# Fitting a nanobody to a DUF5678 domain-containing protein

The surface this nanobody covers on its target, a DUF5678 domain-containing protein, spans helices, strands and loops, with aromatic side chains set among charged ones. Nothing here is measured at the bench: both structures and binding effects are computed.

Target sequence: MGVMEPKEFWEDAKWGREHYAELQERYKDQWVAIVDKRVVSYGKNLKKVEEEAKKLTKKEHIYTTFVESGAAIY

Starting nanobody: EVQLVESGGGLVQPGRSLTLSCAASGSILGVYDMGWYRQAPGKQRELVAAIFGIRTTYADSVKGRFTISRDNAKNSIYLQMNSLRPEDTALYYCARLKKGGLDADYWGQGTQVTVSS

Backbone model:
């Protein structure tokens, strides 16, 4: 698969997937930026989250994901 | 429930352009990782492009020619296909991707793109 993102980006993506339950406890309904297998920035605004992560880490390829709440409300 | 509906496919000559659209209902696309896959006859379905947040990623075979984009106001994603080649002939699928990877958990029905003289 010819994906341009560096290996570290996909490692952070995998970490986020594997730790998603912990993310849901702390960051539900927010965007998180994951760098070096940890959350470095979070919030409701994706653009701000990514920009803050770039500023803090000096990396160009930041994995971000939206942390969904875990359950439907009845 | 999520429903994904592709449109914009057709028959075009080599070198021409097409724009594919994927509209969603039942879900807001802006918070999901999304992608375009394609399947040519006799081949496995392959990723063409993906969008994660504001970042985009492309298969080597389409890099520089195709652009994925998202319009949250229209709850849609797009695939701009320029400089089309006969090798791009395929059924193109919109997909919602599982977190942290490129595997899909929802698929559209597909839209056919045929590039031929």
């Amino acid at each position: 698969m010819g994906v341009m993102e560096p290996k570290e980006f996909w490692e952070d993506a995998k970490w986020g997937r594997e730790h998603y339950a912990e993310l849901q406890e702390r960051y539900k309904d927010q965007w998180v930026a994951i760098v070096d297998k940890r959350v470095v920035s979070y919030g409701k605004n994706l653009k701000k989250v990514e920009e803050e992560a770039k500023k803090l880490t000096k990396k160009e390829h930041i994995y971000t994901t939206f942390v969904e709440s875990g359950a439907a409300i009845y | 429930e999520v429903q994904l509906v592709e449109s914009g496919g057709g028959l075009v000559q080599p070198g021409r352009s097409l724009t594919l659209s994927c509209a969603a209902s039942g879900s807001i696309l802006g918070v999901y990782d999304m992608g375009w896959y394609r399947q040519a006859p006799g081949k496995q379905r392959e990723l063409v492009a993906a969008i994660f947040g504001i970042r985009t990623t492309y298969a080597d075979s389409v890099k520089g020619r195709f652009t994925i984009s998202r319009d949250n106001a229209k709850n849609s994603i797009y695939l701009q296909m320029n400089s089309l080649r006969p090798e791009d002939t395929a059924l193109y699928y919109c997909a919602r991707l599982k977190k942290g990877g490129l595997d899909a958990d929802y698929w559209g029905q597909g839209t056919q793109v045929t590039v031929s003289s």

Residues are numbered sequentially along each chain, not by an antibody scheme. Each step mutates the reference, the best nanobody so far, and is compared with it.

## Step 1: G30E

Problem: Binder G30, in CDR1, grazes target W31. What does glutamate do here?

Solution: The predicted effect is neutral, and the reference stays. E30 also only grazes W31.

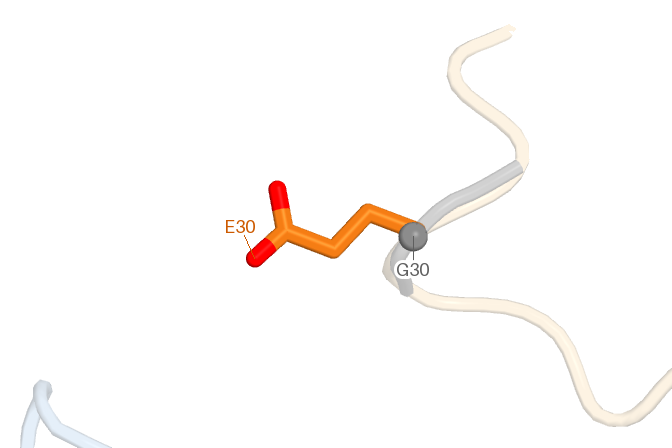
G30E, with no target residue near enough to draw; close-ups show old side chains gray, new ones orange and target residues blue. Throughout, dashed lines are the polar contacts of just the one model drawn; a bond that most other predictions lack is treated as absent in the text.

## Step 2: L102I

Problem: Binder L102, in CDR3, rests against target M1 and W10. How does its isomer isoleucine compare?

Solution: L102I outperforms in silico and becomes the reference. I102 keeps both contacts, while binder D33 gains a hydrogen bond to target Y63 and binder F52 meets target F9 and Y63. Branching nearer the backbone may help the neighbouring loops settle.

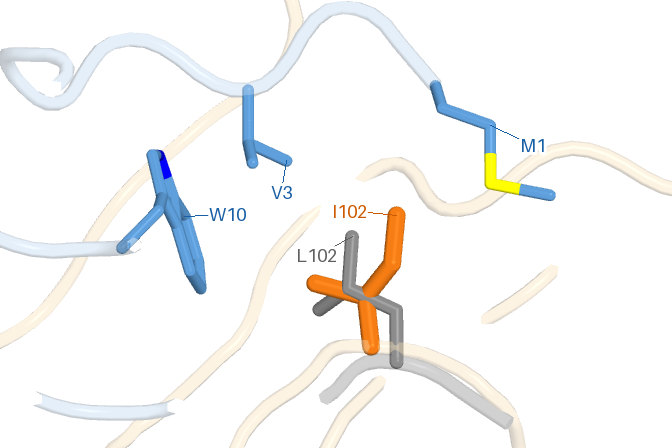
L102I with target M1, V3 and W10.

## Step 3: K98I

Problem: Binder K98, in CDR3, has no lasting target contact. Does swapping it for isoleucine matter?

Solution: The mutation is predicted to be tolerated, with no advantage, and is not kept. I98 finds no steady partner either.

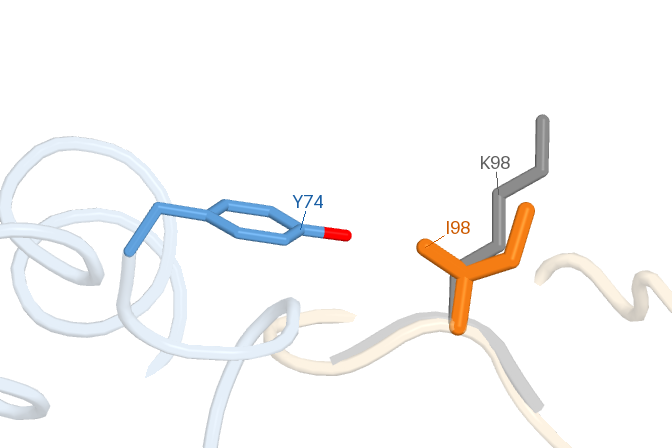
K98I with target Y74.

## Step 4: F52V

Problem: Binder F52, in CDR2, lies against target F9, W10 and Y63. What if it shrinks to valine?

Solution: A large predicted gain makes this the reference. V52 retains F9 and Y63. Binder V31 now touches target W31, binder Y32 hydrogen-bonds to target E68, and the binder I54 backbone bonds to target T64, although binder D33, R55 and T57 each lose a hydrogen bond. A compact side chain branched at the beta carbon may seat better against this aromatic patch.

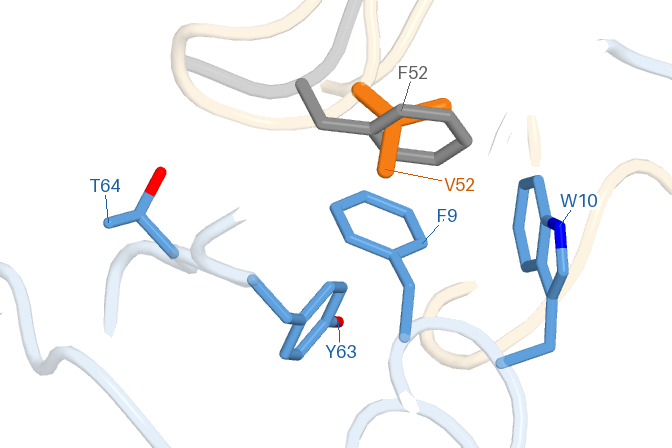
F52V with target F9, W10, Y63 and T64.

## Step 5: G30Y/V52L

Problem: Binder G30 skims target W31, and binder V52 contacts target F9 and Y63. How do tyrosine and leucine fare in their places?

Solution: The pair is far inferior by the score and is dropped. Y30 packs against and hydrogen-bonds to W31, while L52 trades Y63 for target W10. Losses elsewhere include binder V31's contact with W31 and binder Y32's bond to target E68. Leucine's shape may fit poorly, but neither mutation is tested alone.

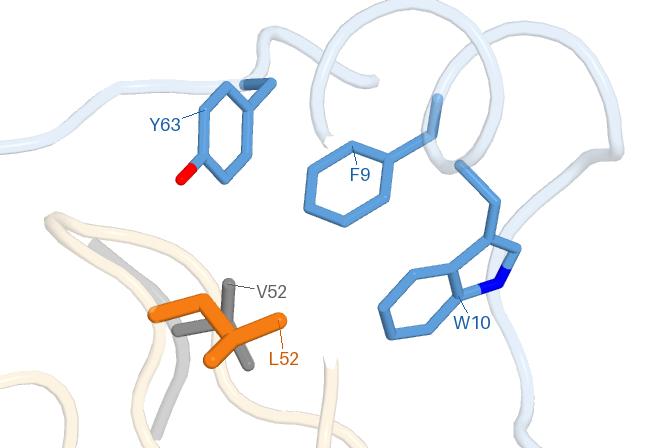
V52L with target F9, W10 and Y63.

## Step 6: G53H

Problem: Binder G53, in CDR2, lightly touches target W31, L46 and T64. What follows from placing histidine there?

Solution: The predicted loss is large, so glycine stays. The variant cannot be placed reliably, perhaps because a ring has no room so near the target.

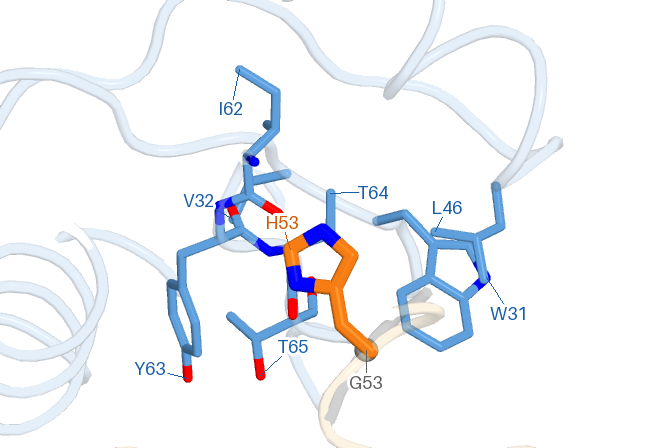
G53H laid onto the reference pose, with target residues including W31, L46 and T64.

## Step 7: Y32R

Problem: Binder Y32, in CDR1, leans on target E68 and hydrogen-bonds to it. How does positively charged arginine compare?

Solution: Y32R is predicted to bind more weakly and is set aside. Binder R32 and K99 form salt bridges with E68, and binder K98 meets target Y74, but binder G100 loses its backbone bond to target R17. Charge pairs must displace water to form, and here may not repay what is lost.

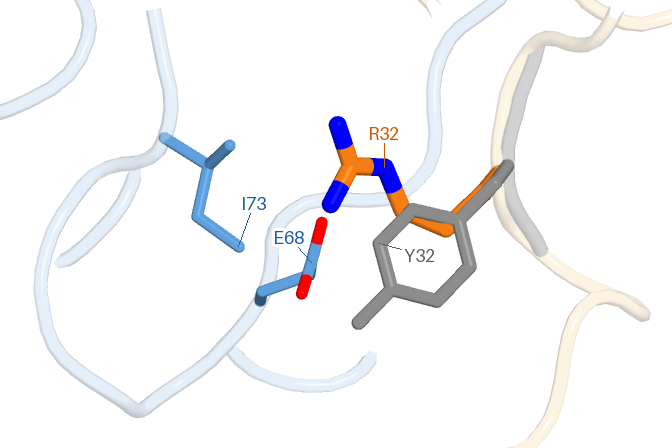
Y32R with target E68 and I73.

## Step 8: I54Q

Problem: Binder I54, in CDR2, sits against target L46 and E50, its backbone bonded to target T64. What does polar glutamine change?

Solution: It underperforms badly in silico, and isoleucine remains. No dependable binding geometry emerges; this helix surface probably favors a nonpolar partner.

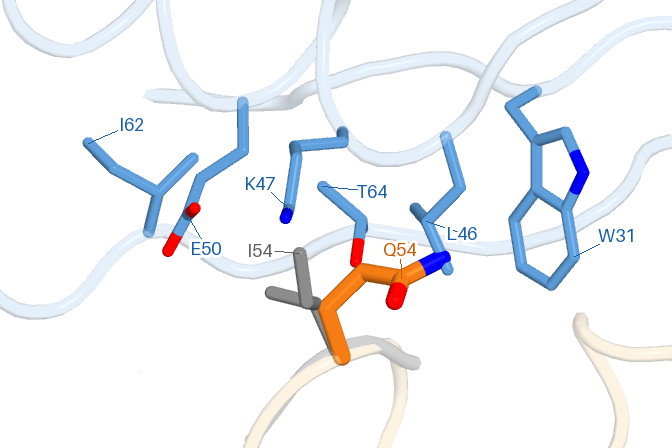
I54Q laid onto the reference pose, with target residues including L46, E50 and T64.

## Step 9: V31I/T57I

Problem: Binder V31, in CDR1, touches target W31 and F66. Binder T57, in CDR2, contacts target V3 and E5 and hydrogen-bonds to the target M4 backbone. What if both become isoleucine?

Solution: The pair is superior by the score and becomes the reference. I31 keeps F66 and exchanges W31 for target E68. I57 gives up the hydrogen bond, keeps V3 and E5, and reaches target W10. Added nonpolar packing plausibly helps, though the credit cannot be divided between the mutations.

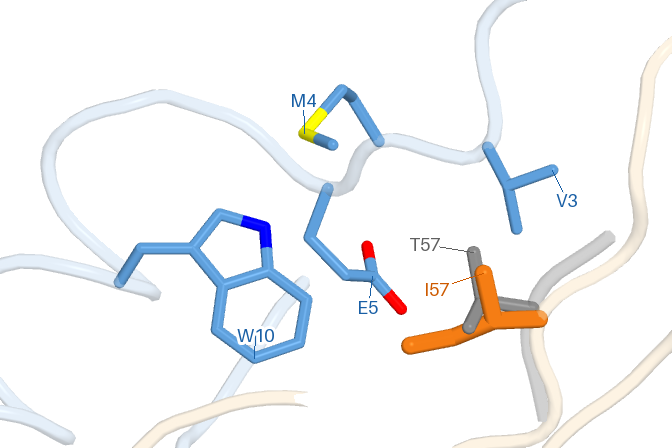
T57I with target V3, M4, E5 and W10.

## Step 10: D33S/I54F

Problem: Binder D33, in CDR1, brushes target Y63, while binder I54 lies on target L46 and E50 and bonds through its backbone to T64. How do serine and phenylalanine fare?

Solution: Together they bring a large predicted loss and are discarded. The placement is too uncertain to read contacts. The ring may be too bulky, but losing aspartate could also matter.

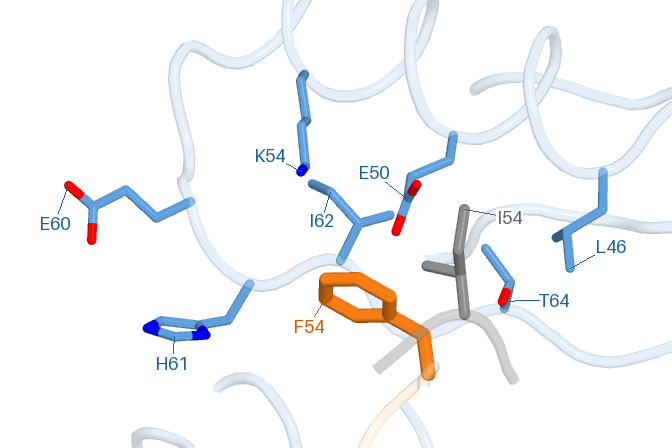
I54F with target residues including L46, E50 and T64.

## Step 11: Y58R/G100N

Problem: Binder Y58, in CDR2, just reaches target G2, and the backbone of binder G100, in CDR3, hydrogen-bonds to target R17. What do arginine and asparagine do in their places?

Solution: They are predicted to be severely damaging, and the reference holds. The model finds no convincing arrangement. A side chain at 100 might crowd the target helix, though either mutation could be responsible.

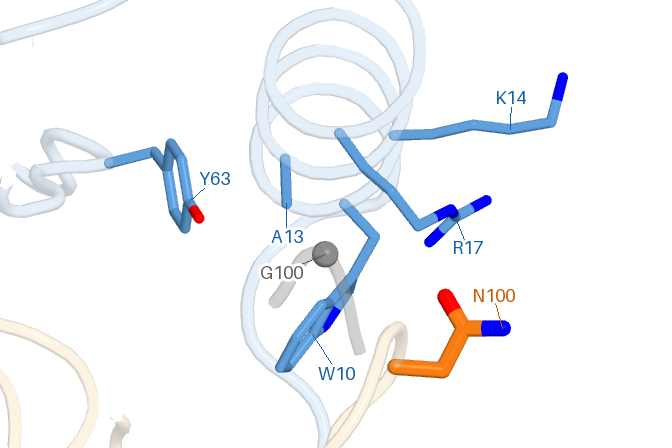
G100N laid onto the reference pose, with target residues including A13, K14 and R17.

## Step 12: V52I

Problem: Binder V52 nestles against target F9 and Y63. Does isoleucine, one carbon larger, make a difference?

Solution: The two are about level in silico, so valine stays. I52 touches the same rings, consistent with a preference for beta-branched side chains.

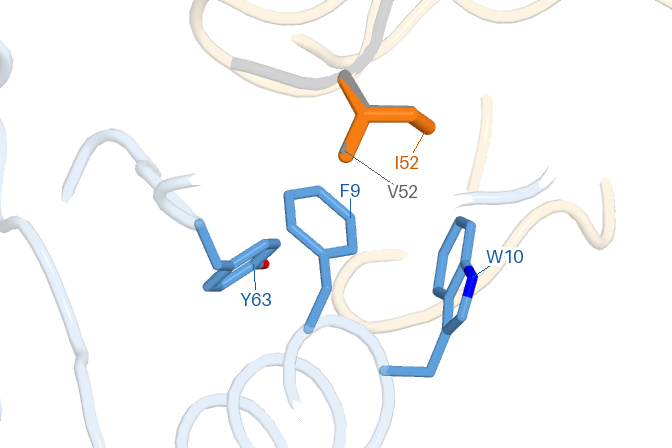
V52I with target F9, W10 and Y63.

## Step 13: I57R

Problem: Binder I57 contacts target V3, E5 and W10. How does arginine suit this mixed patch?

Solution: The variant is predicted to bind far more weakly and is not kept. Its position on the target is unresolved. Any attraction to E5 probably fails to offset putting a long, charged side chain beside V3 and W10.

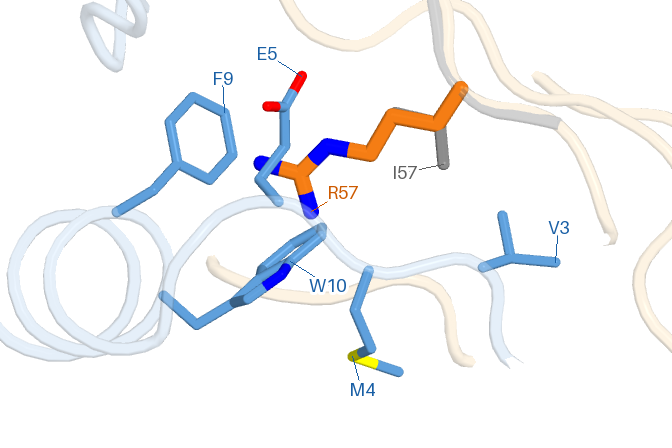
I57R laid onto the reference pose, with target residues including V3, E5 and W10.

## Step 14: A59W/G100V

Problem: Binder A59, in CDR2, grazes target G2, and binder G100 has its backbone bond to target R17. What happens with tryptophan and valine?

Solution: The reference stands, as this pair is far inferior by the score. No trustworthy complex is predicted. Added bulk at either site, or the loss of glycine's flexibility, may be the cause.

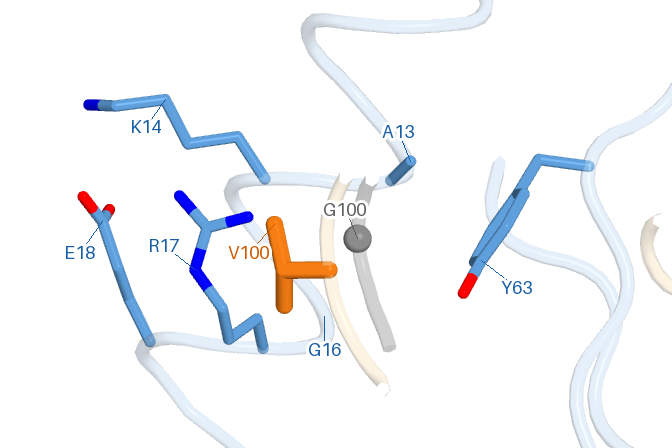
G100V laid onto the reference pose, with target residues including A13, K14 and R17.

## Step 15: D33Y/Y58G

Problem: Binder D33 and Y58 make glancing contact with target Y63 and G2, respectively. What if the first becomes tyrosine and the second glycine?

Solution: A large predicted loss rules the pair out. The binding mode is uncertain, and the faint original contacts do not explain the result.

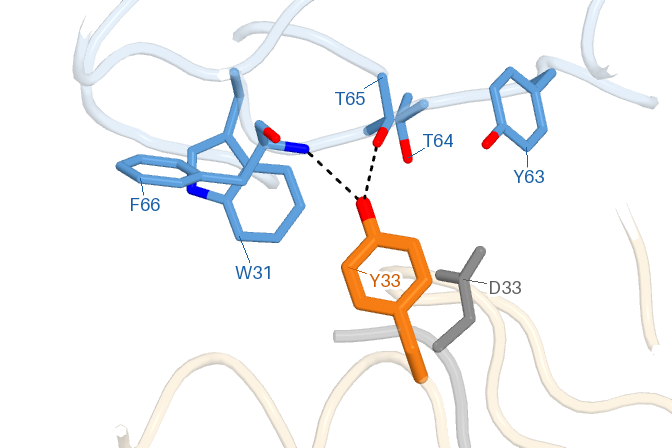
D33Y with target residues including W31, Y63 and F66.

## Step 16: G101A

Problem: Binder G101, in CDR3, skims target W10 and R17. What does alanine's methyl group change?

Solution: G101A underperforms in silico and is left out. The light contacts persist and offer no explanation; the loop may need glycine's backbone freedom.

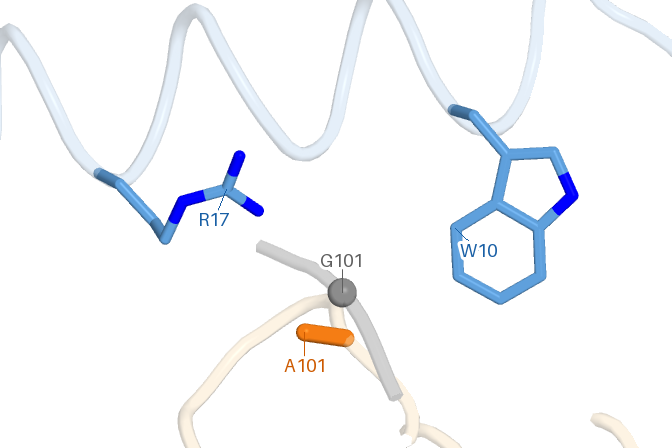
G101A with target W10 and R17.

## The design with V31I/F52V/T57I/L102I

The best design overall comes from step 9 and is predicted to bind far more tightly than the start.

Final nanobody: EVQLVESGGGLVQPGRSLTLSCAASGSILGIYDMGWYRQAPGKQRELVAAIVGIRTIYADSVKGRFTISRDNAKNSIYLQMNSLRPEDTALYYCARLKKGGIDADYWGQGTQVTVSS

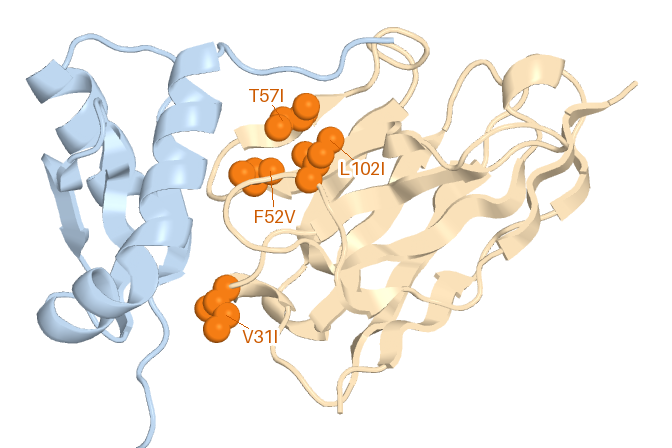
The final complex, with the target pale blue, the binder pale orange and side chains that differ from the start as orange spheres.

## What does this target want from a binder?

The predictions favor beta-branched, nonpolar side chains around the target's aromatic patch: valine or isoleucine at binder 52 against target F9 and Y63, and isoleucine at binder 102 against target W10. They also favor binder I54 on target L46 and E50 and, as a pair, binder I31 by target F66 and I57 by target V3 and W10.

Polar contacts complete the modelled interface. Binder Y32 bonds to target E68, binder R55 to target E5 and H61, binder K99 to target T65 and the F66 backbone, and the binder G100 backbone to target R17.

On the binder, the predictions favor keeping glycine at 53 and 101, and less certainly at 100, which changes only alongside other mutations. They argue against phenylalanine at 52, glutamine at 54, and arginine at 32 or 57, even with a target glutamate nearby.